Nanobody mutations against a DRBM domain-containing protein

The surface covered by this nanobody, on a DRBM domain-containing protein from fabids, was formed by helices and their neighbouring loops. It combined a patch of hydrophobic side chains with a polar stretch of aspartate and asparagines. All structures and effects on binding were computed by a predictive model, and none was measured.

Target sequence: MTSFLCLLPQVLFNVKHVSQSNIVELDGACYDNNWILPTYRVSPSDGGFQADVTVKGMEFECSSVGGLCSNPREARESAAAQVLAKLRSMAGQA

Starting binder sequence: QVQLQESGGGLVQAGGSLRLSCAASGSISVFSPYGWYRQAPGKEREFVAGILFLGKAKYADSVKGRFTISRDNAKNTVYLQMNSLKPEDTAVYYCAVRTGGEGPALLSLASSYNYWGQGTQVTVSS

Modelled complex:
Amino acid sequence: MTSFLCLLPQVLFNVKHVSQSNIVELDGACYDNNWILPTYRVSPSDGGFQADVTVKGMEFECSSVGGLCSNPREARESAAAQVLAKLRSMAGQA
Amino acid sequence: QVQLQESGGGLVQAGGSLRLSCAASGSISVFSPYGWYRQAPGKEREFVAGILFLGKAKYADSVKGRFTISRDNAKNTVYLQMNSLKPEDTAVYYCAVRTGGEGPALLSLASSYNYWGQGTQVTVSS
Repeated sequence: MTSFLCLLPQVLFNVKHVSQSNIVELDGACYDNNWILPTYRVSPSDGGFQADVTVKGMEFECSSVGGLCSNPREARESAAAQVLAKLRSMAGQA
Repeated sequence: QVQLQESGGGLVQAGGSLRLSCAASGSISVFSPYGWYRQAPGKEREFVAGILFLGKAKYADSVKGRFTISRDNAKNTVYLQMNSLKPEDTAVYYCAVRTGGEGPALLSLASSYNYWGQGTQVTVSS
């Protein structure tokens, strides 16, 4: 099994994702592909919150860390955005 | 809402080749798995090939080694290259996709797919 472990810290993801839910999109991808649903871990950091997320399929494991956010939900949305970007890159989409 | 449009079907002599295309439009995800199915007159629809978002493919035993499924995520298009065609490959070929589907997500299970194209006829003559 091949794992893809990549750290792509970006500070401003949460602004673009407030009107769309990356968590919902990632869950949908997991359901459509029979993957284990994503695992999130939220940690307090510098007066805010930061999350990481891991997605596991049959032949891959992909993780990302999101940006610093004002609350845990935004932190999870930021992490989901990062792992979705990695998954899209793996699929060859620019 | 998703629409699928198949093309590339036609009449071909045994031993020949055809390439089918399936253009997807609407609320499509690059993560969605696709499938090709076919149905001959008087028979049940049967699995031909399926493909996951990273390109891993599954084939029915009857087409393995002769057919190749591929996808172009930039164009939201899936292809079926059919080589060494036989008269028993004659059927209407359907493209299918799972986007926000319910129930088990298996490439070779027709109920996994929640959107289907209208089909394209492939006829292989002796």

Each design was made from, and compared with, the best one so far, called the reference. All mutations were in the binder.

1. F53I and L54F in CDR2 were combined with G100R in CDR3. Phe53 had rested on target Trp35, Phe60 and Ala91, Leu54 had touched target Met90, and the Gly100 backbone had hydrogen-bonded to target Asp32. The prediction classed the set as affinity-enhancing, and it became the reference. In a shifted pose, Phe54 covered target Trp35, Phe60, Leu87, Met90 and Ala91, while Ile53 met target Asn33, Trp35 and Ala91 and made a backbone hydrogen bond to Asn33. Arg100 had no stable partner, and binder Lys56 lost its salt bridge to target Glu59. An aromatic ring probably reached the hydrophobic patch better from position 54, although no mutation was tested alone.

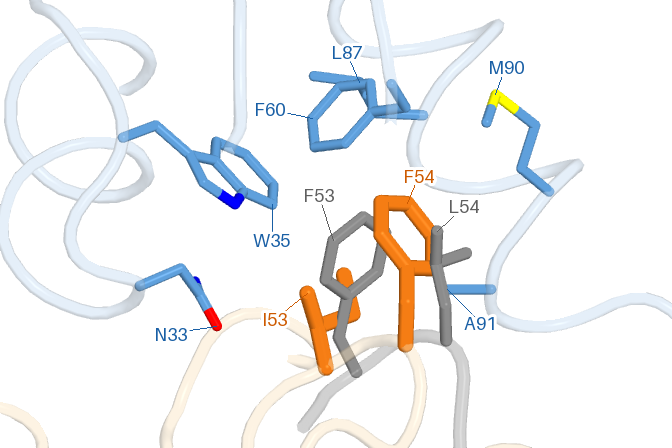
L54F and F53I near target Asn33, Trp35, Phe60 and Met90, with old side chains gray, new ones orange and target residues blue. The close-ups each come from a single predicted structure, whose polar contacts are dashed; the text goes by what most predictions agree on, which may be fewer bonds.

2. F54L and G103L changed the ring on the hydrophobic patch and a CDR3 glycine that grazed target Tyr31. Grafting them onto the reference was predicted to loosen its grip greatly. No reliable pose emerged. Leucine may have covered the patch less fully than phenylalanine.

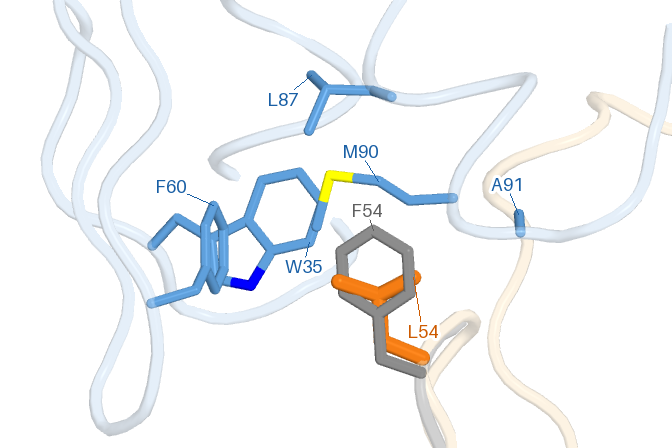
F54L beside target Trp35, Phe60, Leu87, Met90 and Ala91.

3. I53R and F54L replaced the CDR2 pair lying against target Asn33 and the hydrophobic patch. This binder was expected to be far looser than the reference and could not be placed with confidence. Losing the ring while bringing a charge near nonpolar side chains was a plausible cause.

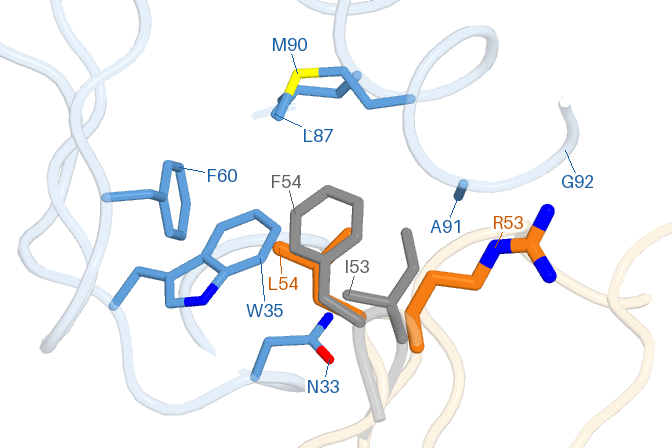
I53R and F54L laid onto the earlier design's pose, near target Asn33, Trp35 and Phe60.

4. V30L altered a CDR1 residue that lightly touched target Arg88 and Ala91, and P104M a CDR3 proline resting on target Tyr31. Judged against the reference, the pair conferred greatly diminished predicted binding. The pose was too uncertain to read, but proline's rigidity may have helped to shape CDR3.

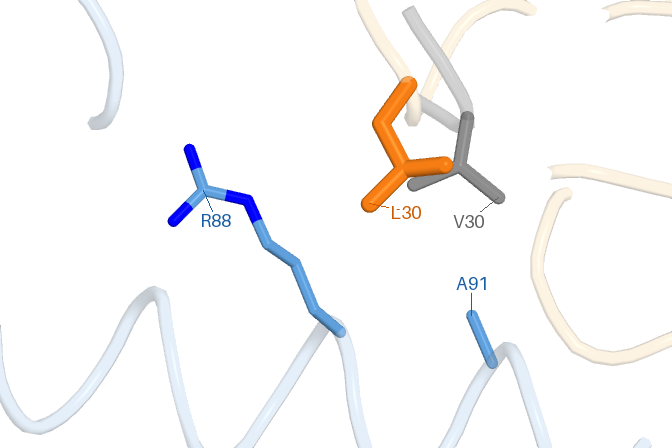
V30L beside target Arg88 and Ala91.

5. F31Y was paired with G103Y. Binder Phe31, in CDR1, had sat among target Ala29, Leu84, Leu87 and Arg88, with a backbone hydrogen bond to Asn33, while binder Gly103 had grazed target Tyr31. In silico, affinity declined sharply relative to the reference. The tyrosine at binder position 31 kept those contacts, reached target Glu25 and hydrogen-bonded to target Arg88, while Tyr103 remained at the edge of the interface. The contacts did not explain the decline, although partly burying a hydroxyl might have been costly.

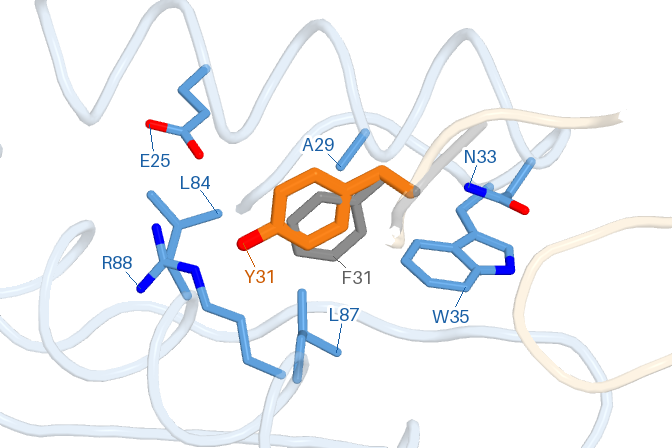
F31Y among target Glu25, Ala29, Leu84, Leu87 and Arg88.

6. F31V changed the same phenylalanine, and A105S a CDR3 alanine that lay against target Asp32 and made backbone hydrogen bonds to target Tyr31 and Asn34. In this binder, the mutations greatly reduced predicted binding, leaving no trustworthy pose. Valine was probably too short to fill the ring's place, and serine's polarity may have added to the loss.

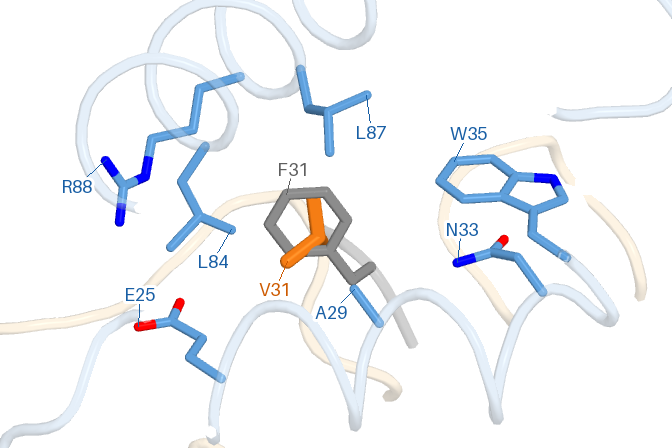
F31V among target Ala29, Leu84, Leu87 and Arg88.

7. F31L and G103V replaced the ring beside target Leu84 and Leu87 and the glycine near target Tyr31. They were classed as strongly affinity-reducing in the prediction, with no dependable placement. Leucine preserved hydrophobicity, which suggested that position 31 also needed a flat aromatic shape, though G103V could have contributed.

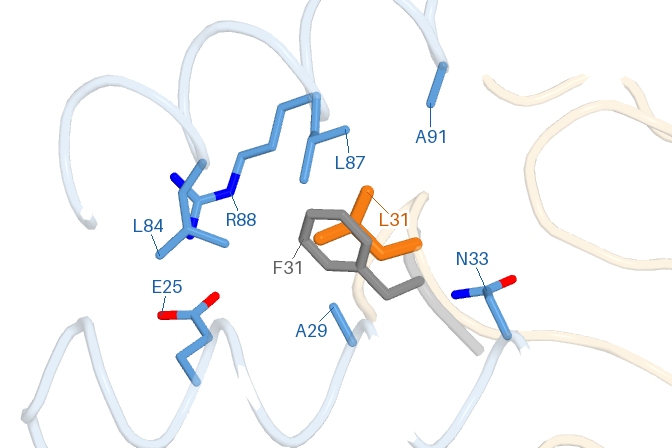
F31L near target Ala29, Leu84, Leu87 and Ala91.

8. L52F altered a CDR2 leucine touching target Asn33, and P104I the proline on target Tyr31. Adding them to the reference loosened its modelled grip. Phe52 reached target Asp32 as well as Asn33, but Ile104 only brushed target Tyr31 and Asn34. Losing the proline's packing may have outweighed the added contact.

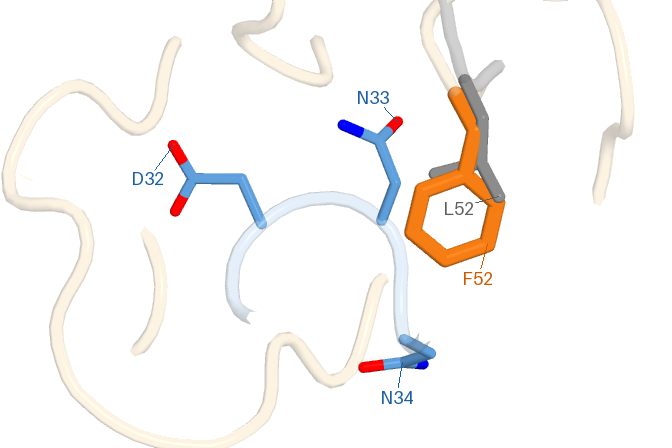
L52F beside target Asp32, Asn33 and Asn34.

9. E102F and A105V both lay in CDR3, where Glu102 had skimmed target Tyr31 and Ala105 had rested on target Asp32. The binder was predicted to be tighter than the reference and replaced it. Val105 kept alanine's packing and backbone hydrogen bonds, while Phe102 made no lasting contact. No new partner accounted for the gain. Valine may have fitted more snugly, or removing a negative charge near target Asp32 may have helped.

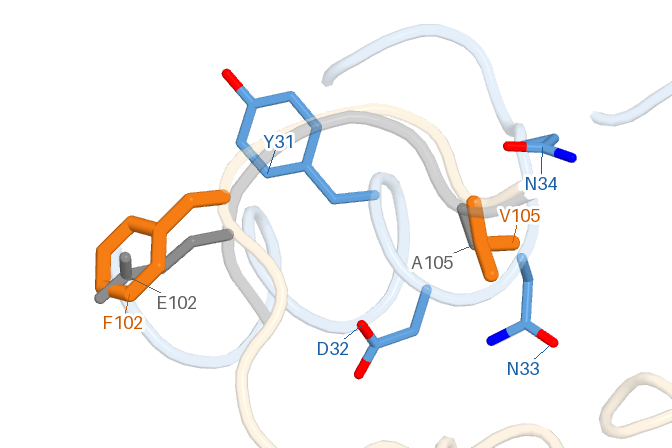
A105V and E102F near target Tyr31, Asp32, Asn33 and Asn34.

10. P33H, R98M and F102Y came together. Binder Pro33 had lain against target Asp32, binder Arg98 had formed a salt bridge with it, and Phe102 had lacked a stable partner. Compared with the reference, the set conferred much weaker computed binding and no reliable pose. Removing the aspartate's charge partner and changing the packing beside it were likely causes.

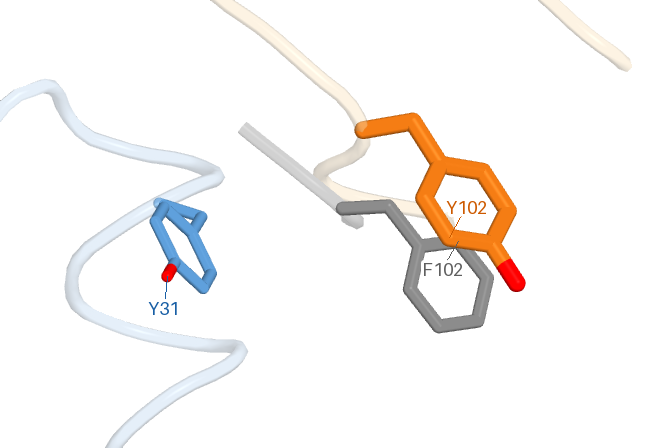
F102Y laid onto the earlier design's pose, near target Tyr31.

11. V30H replaced a valine that by then rested on target Arg88 and Ala91, and G103L the glycine grazing target Tyr31. In silico, the variant's affinity fell below that of the reference. His30 retained only the Arg88 contact, and Leu103 stayed marginal. CDR3 gained contacts with target Asp32, but binder Phe31, Phe54 and Asn73 lost their packing against target Trp35, Leu87 and Ala91, respectively. The gains apparently did not repay the lost hydrophobic packing.

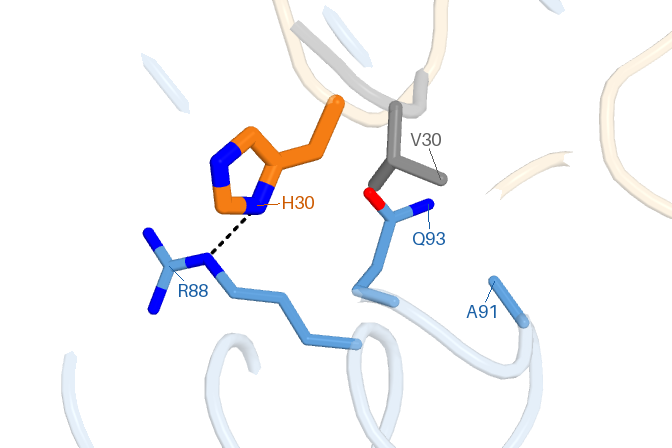
V30H beside target Arg88, Ala91 and Gln93.

12. F54M, R98H and R100H changed the ring on the hydrophobic patch, the arginine paired with target Asp32 and another arginine that scarcely reached it. In this binder, they were predicted to reduce binding severely, and the pose was unresolved. Flexible methionine and mostly neutral histidine were probably poor substitutes for the ring and the salt bridge.

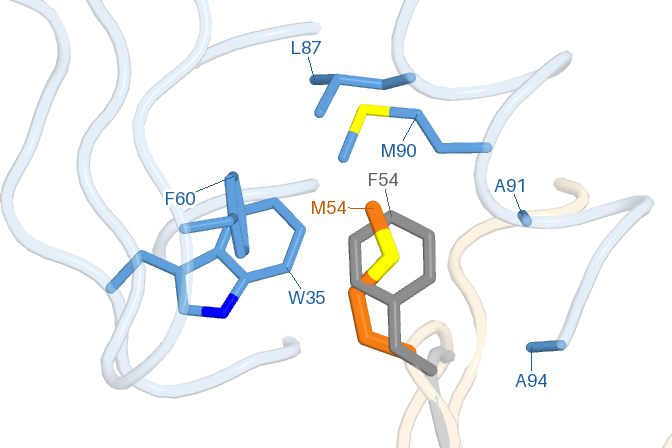
F54M beside target Trp35, Phe60, Leu87 and Met90.

13. F31G and V105L replaced the phenylalanine among target Ala29, Trp35, Leu84, Leu87 and Arg88 and the valine on target Asp32. The computed classification was strongly affinity-reducing, with no credible pose. Glycine presumably left the ring's site empty, while the effect of Leu105 could not be separated.

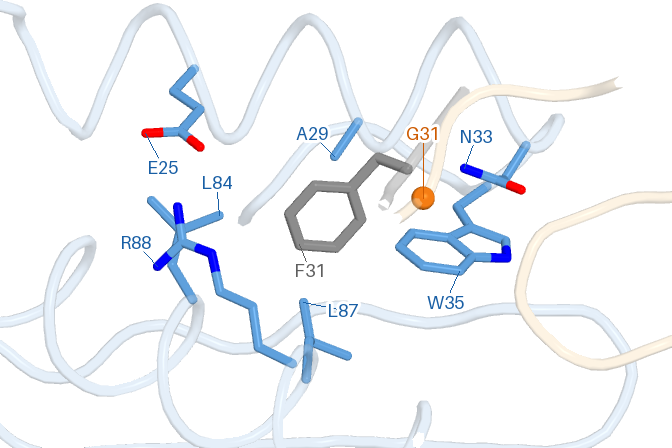
F31G laid onto the earlier design's pose, among target Ala29, Trp35, Leu84 and Leu87.

14. F31L changed that phenylalanine again, and G101L a CDR3 glycine that brushed target Gly28, Tyr31 and Asp32. Grafted onto the reference, they greatly loosened its predicted grip. No pose could be trusted. The result again suggested that leucine fitted the ring's site poorly, although Leu101 might also have crowded the loop.

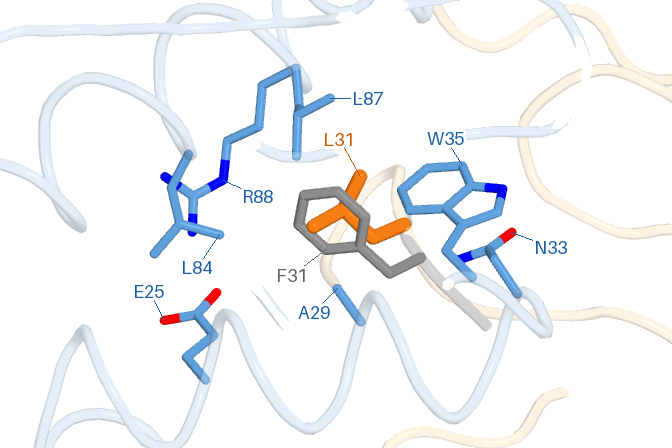
F31L among target Ala29, Trp35, Leu84 and Arg88.

15. F31L and F54V replaced both rings that touched target Trp35 and Leu87. The binder was expected to be much looser than the reference, and its placement was uncertain. The smaller, branched side chains probably left much of the hydrophobic surface uncovered.

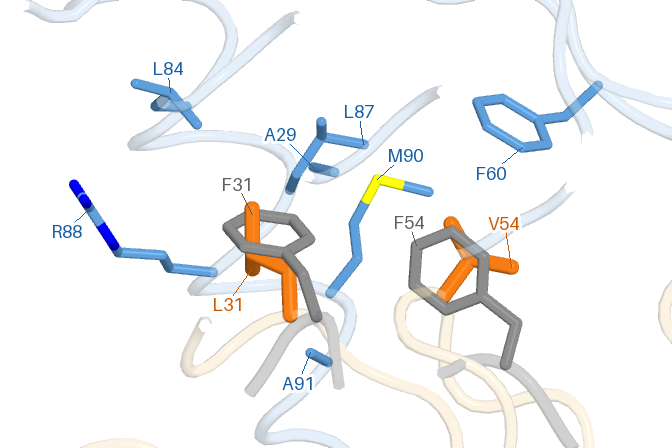
F31L and F54V near target Phe60, Leu84, Leu87 and Met90.

16. I53V shortened the residue touching target Asn33, Trp35 and Ala91, and G103F replaced the glycine near target Tyr31. Judged against the reference, they conferred improved predicted binding and were carried forward. Val53 kept its contacts with target Asn33 and Trp35 but lost Ala91, and Phe103 only grazed target Tyr31. Binder Gly101 gained a backbone hydrogen bond to target Asp32, while binder Phe54 lost target Leu87. An adjustment of CDR3 may have helped, but the contacts gave no clear explanation.

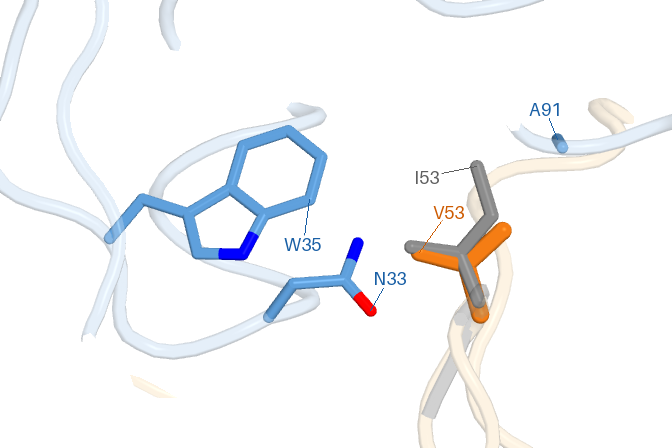
I53V beside target Asn33, Trp35 and Ala91.

17. F31Y and F54N changed the ring beside target Leu84 and Leu87 and the ring on target Trp35, Phe60, Met90 and Ala91. In this binder, they reduced modelled binding to far below the reference, and no reliable pose remained. Both added polar groups where nonpolar packing was probably preferred.

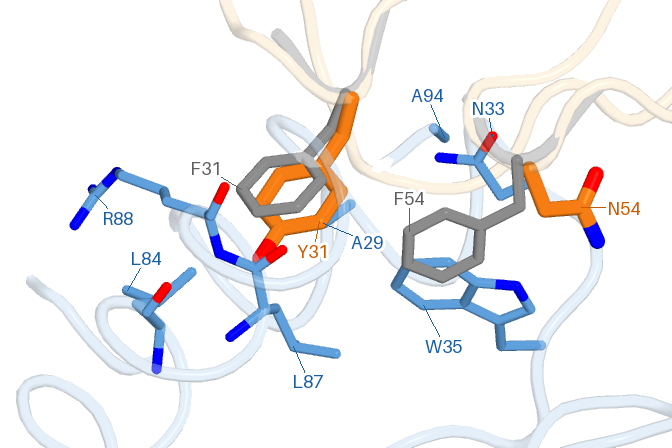
F31Y and F54N laid onto the earlier design's pose, near target Trp35, Leu84, Leu87 and Arg88.

Design 16 was the best overall, with a confidently modelled interface and far better predicted binding than the starting binder. Relative to the start, it carried F53V, L54F, G100R, E102F, G103F and A105V.

Final binder sequence: QVQLQESGGGLVQAGGSLRLSCAASGSISVFSPYGWYRQAPGKEREFVAGILVFGKAKYADSVKGRFTISRDNAKNTVYLQMNSLKPEDTAVYYCAVRTRGFFPVLLSLASSYNYWGQGTQVTVSS

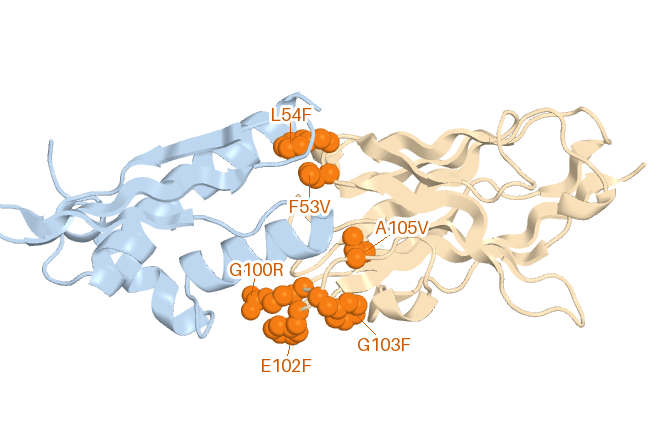
The whole final complex, with the target pale blue, the binder pale orange and side chains that differ from the start as orange spheres.

Because mutations always came in groups, preferences at single positions remained inferences. The predictions favoured phenylalanine at binder positions 31 and 54, the first against target Ala29, Trp35, Leu84, Leu87 and Arg88, and the second against target Trp35, Phe60, Met90 and Ala91. They also favoured compact hydrophobic residues nearby: valine at 30, leucine at 52 and valine or isoleucine at 53.

Along the polar stretch, the favoured binder surrounded target Asp32 with a salt bridge from Arg98, packing from Pro33 and Val105, and a backbone hydrogen bond from Gly101. Binder Pro104 rested on target Tyr31, and the Val105 backbone bonded to target Tyr31 and Asn34. Binder positions 100, 102 and 103 made little contact and could accommodate large side chains. The predictions disfavoured designs that put smaller, non-aromatic or more polar residues at 31 or 54, removed the positive charge at 98, enlarged Val30, or replaced Pro33 or Pro104.